Target, a NIPSNAP domain-containing protein from a marine sediment metagenome: MVVYMLTVWYPFNKAQEVTNIVSKYTTFPDFITKWRVFGTAAGKKGVKSYNLIYVQDDKTAEATAYIVRLQQEFTDAVDGYTYKVEILLSMSDMQKAQAVKL

Starting design, a 94-residue minibinder: GKSKKRKKLEKLEKQFEKVEEKFEDFLESGDEDEAEEIFKMLISMFREMSSNGAHAFLFFVAANSDNLLEDVEDMYIVMRFMLEDLAEEVEEEE

Folding the sequences together gives this model.
Amino acid sequence: MVVYMLTVWYPFNKAQEVTNIVSKYTTFPDFITKWRVFGTAAGKKGVKSYNLIYVQDDKTAEATAYIVRLQQEFTDAVDGYTYKVEILLSMSDMQKAQAVKL
Amino acid sequence: GKSKKRKKLEKLEKQFEKVEEKFEDFLESGDEDEAEEIFKMLISMFREMSSNGAHAFLFFVAANSDNLLEDVEDMYIVMRFMLEDLAEEVEEEE
Repeated sequence: MVVYMLTVWYPFNKAQEVTNIVSKYTTFPDFITKWRVFGTAAGKKGVKSYNLIYVQDDKTAEATAYIVRLQQEFTDAVDGYTYKVEILLSMSDMQKAQAVKL
Repeated sequence: GKSKKRKKLEKLEKQFEKVEEKFEDFLESGDEDEAEEIFKMLISMFREMSSNGAHAFLFFVAANSDNLLEDVEDMYIVMRFMLEDLAEEVEEEE
């Protein structure tokens, strides 16, 4: 299982526009097994959200392409929307994956 | 003096050290009582991270299945990232 961190920023006054686009996506490709959204209110900076995206091990090329294409739709439609995509390879993440109970 | 962000970062880092210790114990035990304690600690930290704590908490709850153990693990990963981001912001301002 590969975990992505997608970090997203957008102004508070664009939240409805972001929600409108999000509402179009009711399903994800099968290789995306979980997508968790953790929104924060950064006060004067607007909305910052952390998105944990769980992907099948052998599907990273497909997942990266899908995530970037989806984020480009938001970026094109919503002024002030920006994003950053990272793959998590920390020692802590590897220890967590190895310690999962069977 | 230290900036407001640096003081906030230092406080949250000390809190997270306690969370890390408990999380390591939880990974070995799988104890749901430990998971609940860690959950409460992380919620407190998320609330402190945001100027609109209740609002940030509402964004936190997304449309996925609720599972205390899974939620705690995801929250732990996210808090680590949020602290790293805050540390970078502090260094950029200084």

The site was the face of a β-sheet on the target, and the binder began with its third helix lying across it. At one end, binder E70, D71 and D74 formed salt bridges with target K34 and R36. In the middle, binder I77, V78, F81 and M82 covered a largely hydrophobic patch made of target M5, F38, T40, Y50, L52 and L88. At the other end, binder D85 paired with target K48 and hydrogen-bonded to target Y50. Outside the helix, binder N52 rested on target A41, and F60, in the binder's strand, on target F38.

All structures and binding effects here are computed, and none was measured in an experiment. Each mutant was built on and compared with the best design so far, called the reference, and all swaps are in the binder.

K5Y/F60W/Y76R gave a large predicted loss, and no reliable pose was found. Binder K5 and Y76 had made no regular contact with the target, whereas F60 had lain against target F38. A bulkier tryptophan may not have fitted there, but without a trustworthy structure the other swaps could not be cleared.

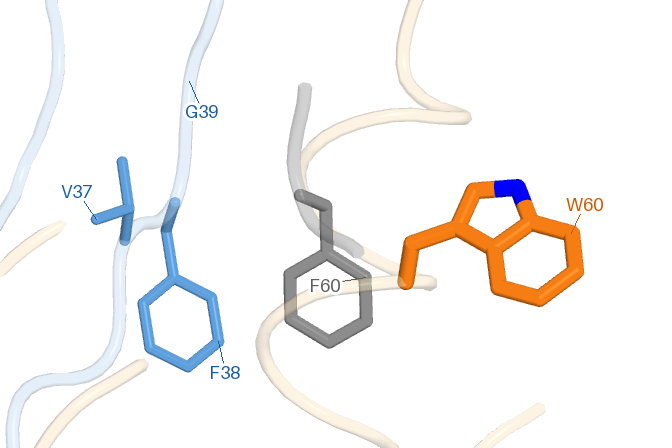
F60W near target V37, F38 and G39, overlaid on the earlier pose, with the old side chain gray, the new one orange and target residues blue. These views use one predicted model apiece and draw its polar contacts as dashes; the text goes by what most predictions agree on, which may be fewer bonds.

With E24F/D71N, predicted binding was essentially unchanged. In the binder's first helix, the new F24 reached target Q95 and Q98, which the glutamate had not engaged. Binder N71 kept a hydrogen bond to target R36 in place of the salt bridge. Either both changes were minor or they offset each other, and the starting design remained the reference.

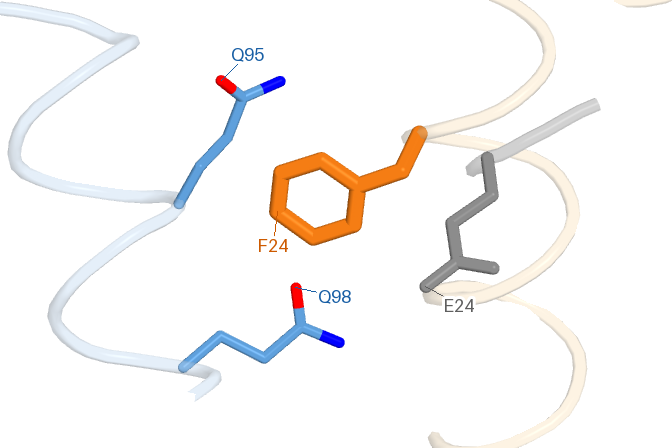
E24F beside target Q95 and Q98.

A54L/F57E/M75Y was predicted to bind better and became the reference. Binder M75 had only grazed target F38, while the tyrosine packed against it, as suits a pair of aromatic rings. The pose shifted, and the binder's strand gained backbone hydrogen bonds, from E57 to target T40 and from F60 to target G39. Binder F23 also met target M91, though L54 made no lasting contact. Ring packing and strand pairing were both plausible sources of the gain.

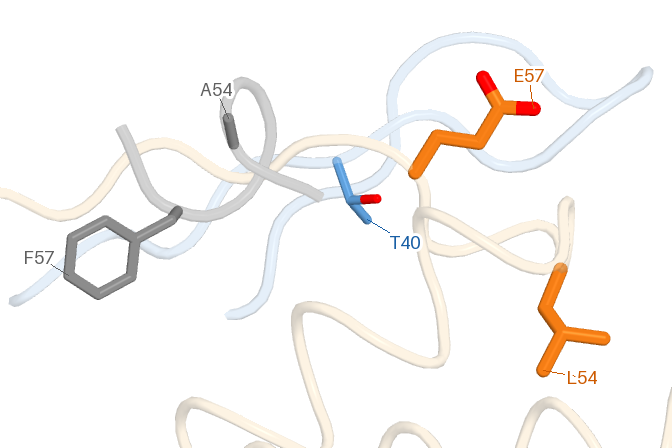
F57E and A54L with target T40, the old binder superimposed on the new pose.

Predicted affinity decreased with F59V/Y75F/F81E/M82I. Binder F81 had sat among target M5, Y50 and L88. The glutamate lost L88 and put a negative charge near target E86, a poor match for that greasy patch and a likely contributor. Binder V59 also gave up packing on target F38, and binder F60 lost its backbone bond to target G39. Binder F75 and I82 kept their predecessors' partners.

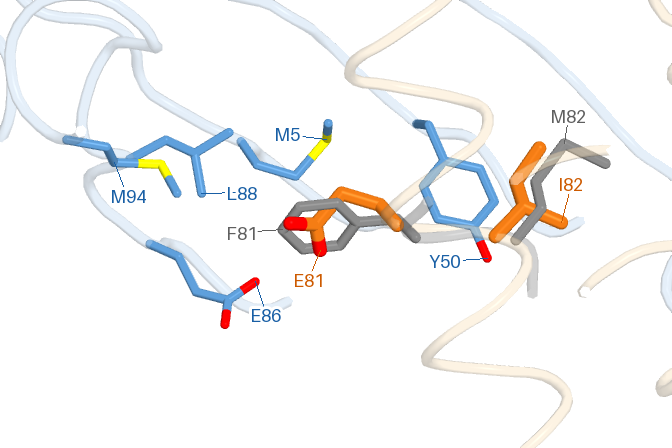
F81E and M82I among target M5, Y50, E86, L88 and M94.

E48D/H55F/Y75L also reduced predicted binding. Binder position 48 stayed off the interface, F55 packed against target T40 where the histidine had only brushed it, and L75 still met target F38. However, the backbone bond between binder F60 and target G39 disappeared. Leucine may have been a poorer partner for F38 than a flat ring, though the contacts did not settle this.

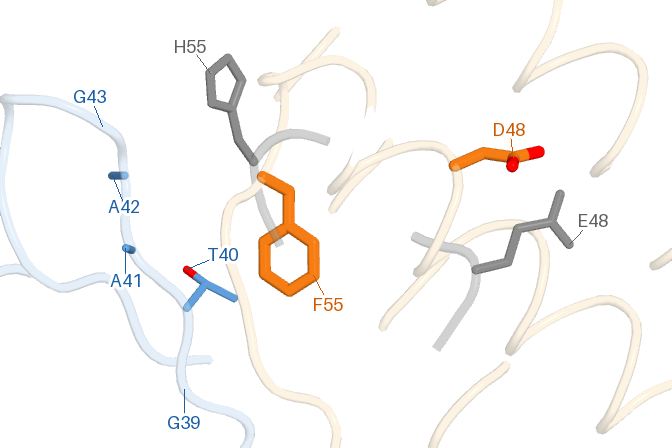
H55F and E48D, with target G39 through G43.

F23P/Y75F/Y76W/I77F was predicted to bind worse. The larger binder residues W76 and F77 reached more of the target, including S90 for both and V3, L88 and L89 for F77. Against that, P23 lost the phenylalanine's packing on target M91 and Q95, and W76 lost the tyrosine's hydrogen bond to Q95. The pose moved, and binder F60 again came unpaired from target G39. The added bulk may have displaced the binder, and proline may have distorted its first helix.

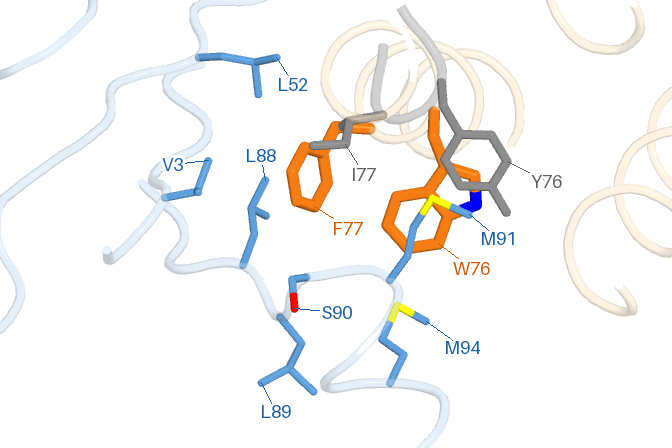
I77F and Y76W with target V3, L52, L88, L89, S90, M91 and M94.

H55F/A62S brought a predicted gain and took over as the reference. Binder A62, just past the strand, had hardly reached the target. The serine packed on target V37 and hydrogen-bonded to its backbone through both main chain and side chain, something alanine's methyl group cannot do. Binder L58 and F59 gained packing along the same target strand. Since F55 only skimmed target A41 and Y50, the serine looked the likelier cause, but it was never tested alone.

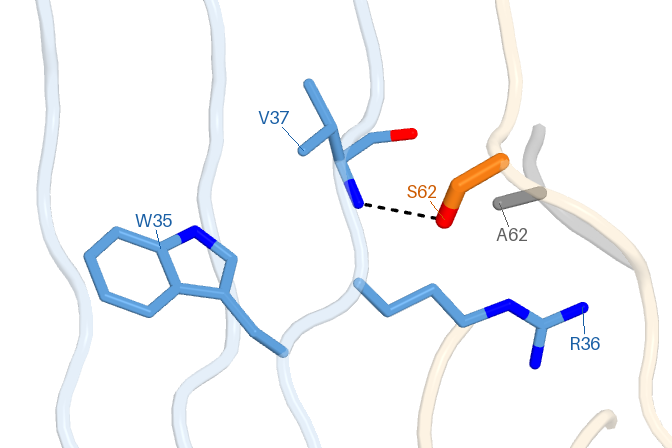
A62S beside target W35, R36 and V37.

Predicted affinity fell sharply for F60P/A63K/S65P/Y75L. Binder F60 had packed on target V37 and paired with the backbone of G39. Proline has no amide hydrogen to donate and fits poorly in a paired strand, which probably explains why both P60 and neighboring F59 lost their bonds to target G39. Binder positions 63 and 65 lost their faint contact with target R36, and L75 scarcely reached target F38.

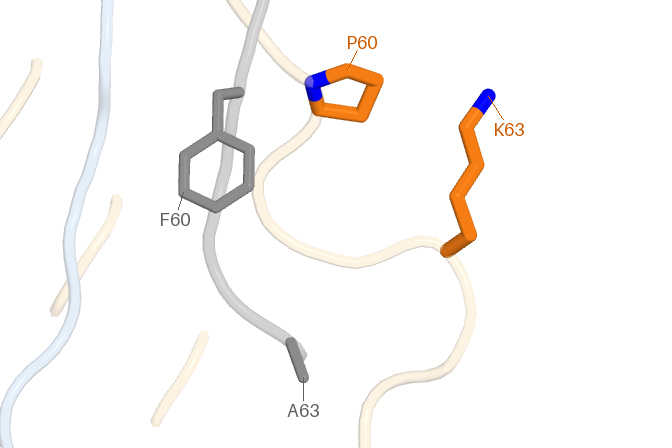
F60P and A63K, the old binder superimposed on the new pose, with no target residue near enough to draw.

L58Q/E84R left predicted binding about where it was, so the reference stayed. Binder position 58 traded packing on target F38 for a backbone bond to target A41, while binder F59 lost its pairing with target G39. Binder R84 formed a salt bridge with target E86 that the glutamate could not, but also sat near the target's positive K84. Each swap seemed to bring a cost along with its benefit.

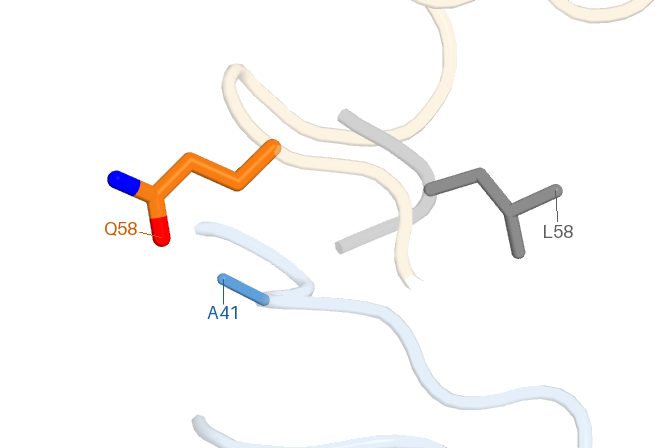
L58Q with target A41, the old binder superimposed on the new pose.

E24P/A56D/D74E/D85L produced a large predicted loss, with no dependable pose. Binder D74 had bridged target K34 and R36 and hydrogen-bonded to target Y54. Glutamate keeps that charge but holds it farther out. Leucine at binder position 85 could reproduce neither the salt bridge to target K48 nor the hydrogen bond to Y50. The mutant also put proline in a helix and a charge where binder A56 had met target A41, so there were several possible causes.

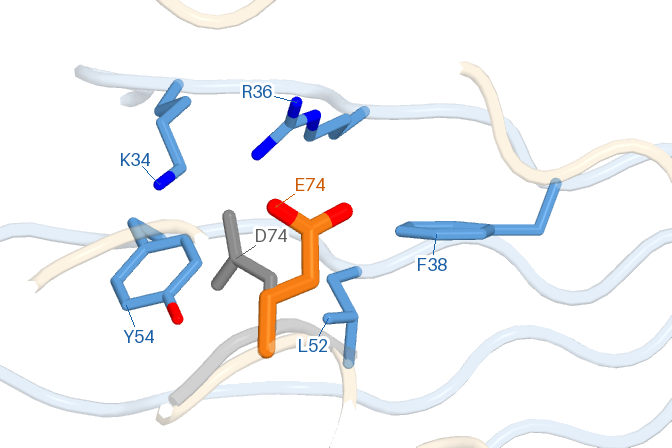
D74E overlaid on the earlier pose, with target K34, R36, F38, L52 and Y54.

Predicted binding improved with A56F/L58Q/F60L/E84R, which became the reference. The binder's strand slid along the target's into a new register. Binder position 56 moved from target A41 to pair with G39, its new ring packing on target V47, and binder Q58 paired with target V37. Binder position 60 moved from target G39 to pair with W35, its leucine nestling against target F28, W35 and V37. Binder E57 gained a salt bridge to target R36, and R84 again lay by target E86 and K84. Because L58Q/E84R alone had been neutral, the gain apparently needed A56F, F60L or both.

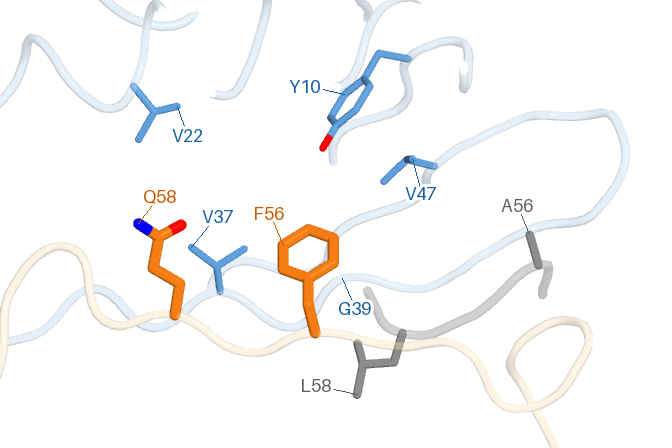
A56F and L58Q with target Y10, V22, V37, G39 and V47, the old binder superimposed on the new pose.

S51M/E57M/L60E/D74K was predicted to bind far worse and could not be placed with confidence. D74K put a positive charge where target K34 and R36 had been met by a negative one, and E57M removed another partner of R36. L60E brought a charge to a hydrophobic contact, while S51M removed a hydroxyl from a residue that had bonded to the backbone of target A41 and G43. Any of these could have been costly.

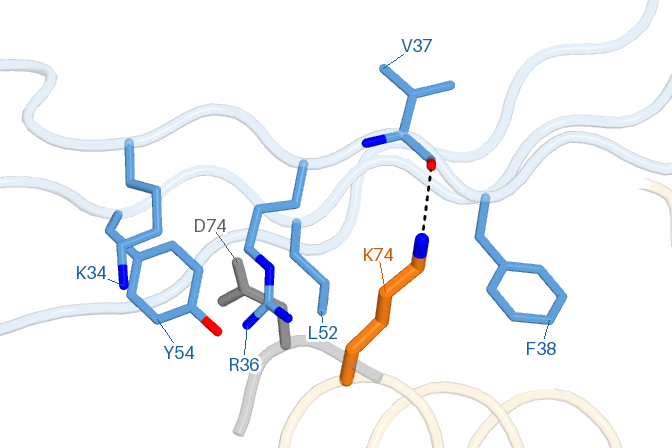
D74K with target K34, R36, V37, F38, L52 and Y54.

E24F/D25K/D71N made no clear difference to predicted affinity and was not kept. Binder F24 packed on target M94 and Q98, but binder I77 and R80 lost M94, so one contact may simply have replaced others. Binder K25 stayed clear of the target. N71 again exchanged the salt bridge with target R36 for a hydrogen bond, suggesting that a charge was optional at this binder position.

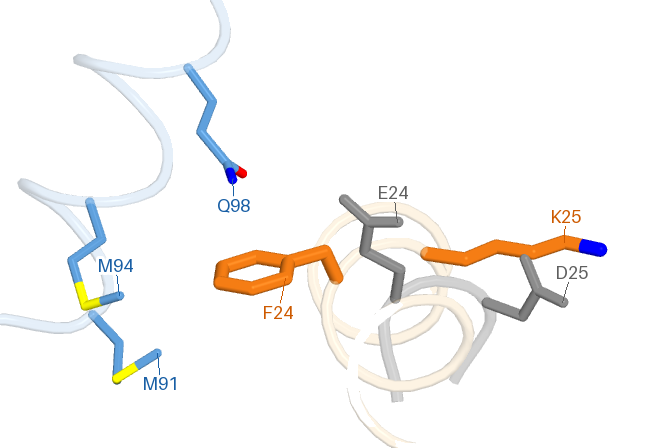
E24F and D25K with target M91, M94 and Q98.

For E24F/S50T, predicted binding was likewise unchanged. Binder F24 lay on target M94, and T50 packed on target T40, which the serine had only grazed. Extra packing at the rim seemed to add little, and the reference stood.

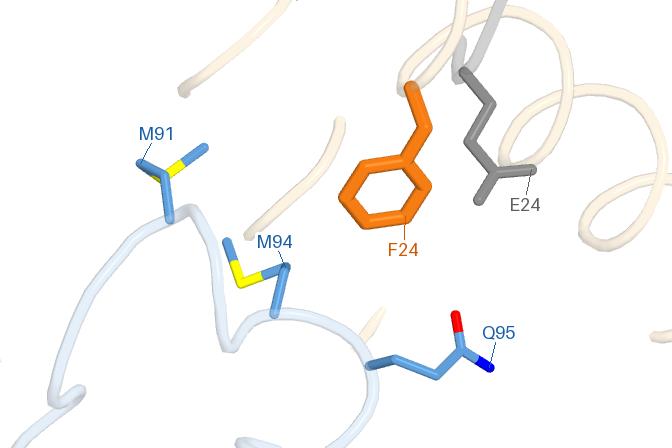
E24F near target M91, M94 and Q95.

A large predicted loss came with E57D/L60A/R84K/E89L. The strand slipped back toward its earlier register: binder A60 paired with target G39, D57 bonded to target A41 and G43 instead of bridging R36, and F56 lost target G39 and V47. Alanine was probably too small to hold the leucine's place against target F28 and W35, and the shorter aspartate may have contributed. Binder K84 also lost the bridge to target E86, while position 89 remained marginal.

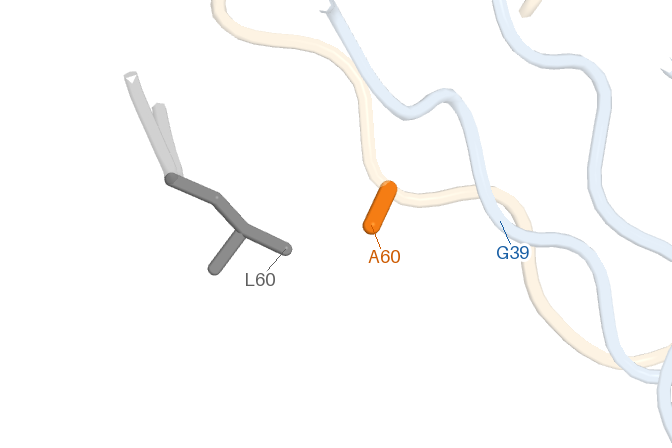
L60A with target G39, the old binder superimposed on the new pose.

L54P/F55I/V61A/E89V lowered predicted affinity. Binder V61 had packed against target F28 and I32 through W35, and paired with the W35 backbone. The alanine kept none of this, consistent with the value of a β-branched, strand-favoring side chain there. Binder P54 lost target A41, and F56 lost target G39 and V47 as the pose shifted. Binder I55 did gain packing on target G39 and T40, while V89 sat away from the interface.

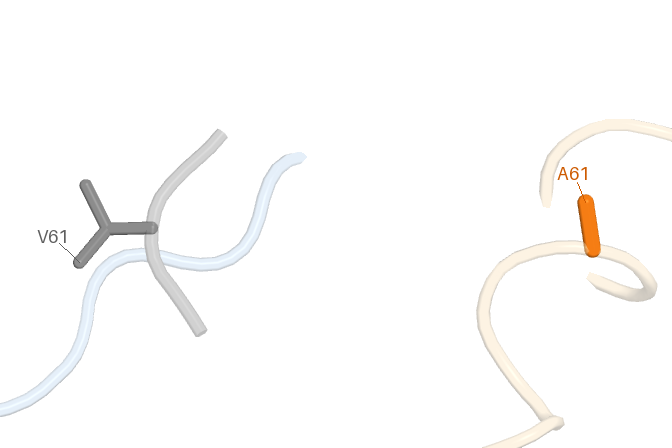
V61A, the old binder superimposed on the new pose, with no target residue within drawing range.

With L54S/E73V/D74W/D85W, predicted binding was greatly reduced and no credible pose emerged. Bulky neutral rings replaced the binder aspartates that had engaged target K34, R36 and K48, probably the main damage. The other swaps changed binder L54, which had rested on target A41, and E73, which had only brushed target M91.

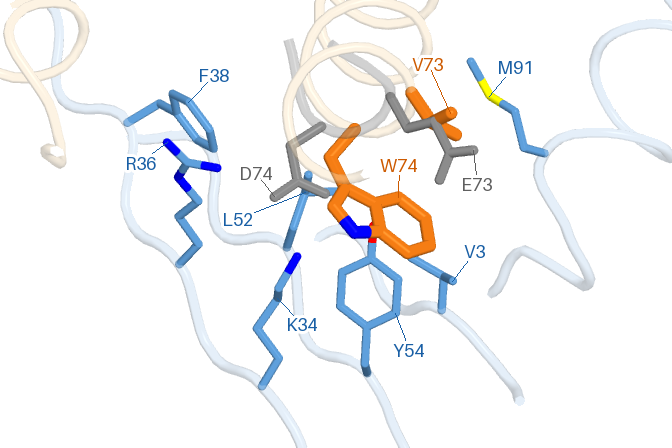
D74W and E73V overlaid on the earlier pose, with target V3, K34, R36, F38, L52, Y54 and M91.

S50I/F56T/Y75K was predicted to bind worse. Binder K75 gave up the ring packing on target F38 and placed a positive charge near target R36. Binder T56 sat on target A41 instead of G39 and V47, and I50 made no consistent contact. In the shifted pose, binder E57 lost target R36 and Q58 came unpaired from target V37. Charge repulsion and the missing ring at binder position 56 could each have unsettled the strand.

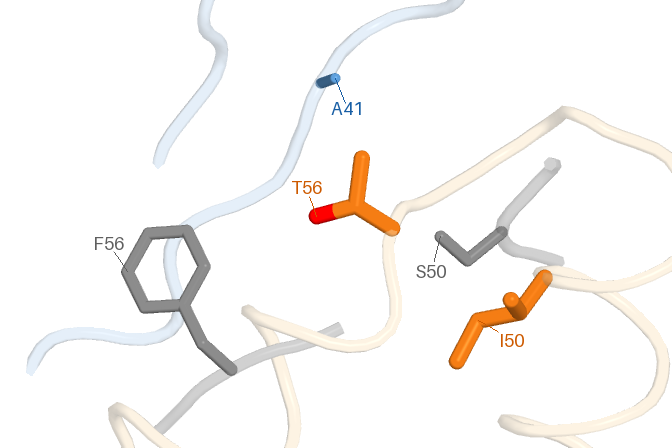
F56T and S50I with target A41, the old binder superimposed on the new pose.

The best design overall was the one reached with A56F/L58Q/F60L/E84R, which also carried A54L/F57E/M75Y and H55F/A62S. It was predicted to bind far better than the start, with a confidently modelled interface.

Final design: GKSKKRKKLEKLEKQFEKVEEKFEDFLESGDEDEAEEIFKMLISMFREMSSNGLFFEQFLVSANSDNLLEDVEDYYIVMRFMLRDLAEEVEEEE

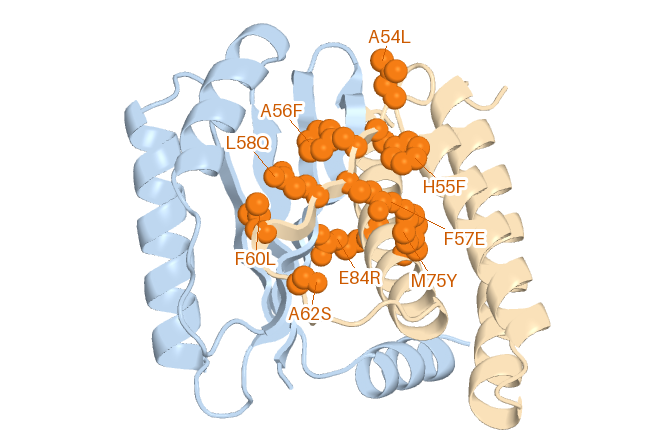
The final complex, with the target pale blue, the binder pale orange and side chains that differ from the start as orange spheres.

For this target, the predictions favor a helix across the sheet face together with a strand paired along its edge, though most swaps were tested in groups and single-residue preferences remain inferences. On the helix, they favor aspartate at binder position 74 for target K34, R36 and Y54, and at 85 for target K48 and Y50. Between these, they favor hydrophobic side chains at binder 77, 78, 81 and 82 over target M5, F38, Y50, L52 and L88, with tyrosine at binder 75 against target F38.

On the strand, the predictions favor backbone pairing with target W35, V37 and G39. The side chains that went with this were an aromatic at binder 56 against target V47, glutamate at 57 for target R36, and leucine and valine at 60 and 61 against target F28 and W35. Just before the strand, serine at binder 51 held the backbone of target A41 and G43. The predictions argue against proline in the strand, trimming its hydrophobic side chains, positive charge near target K34 and R36, and an acid at binder 81. Binder position 71 tolerated asparagine, and extra packing from binder 24 onto the target's C-terminal helix brought no clear predicted gain.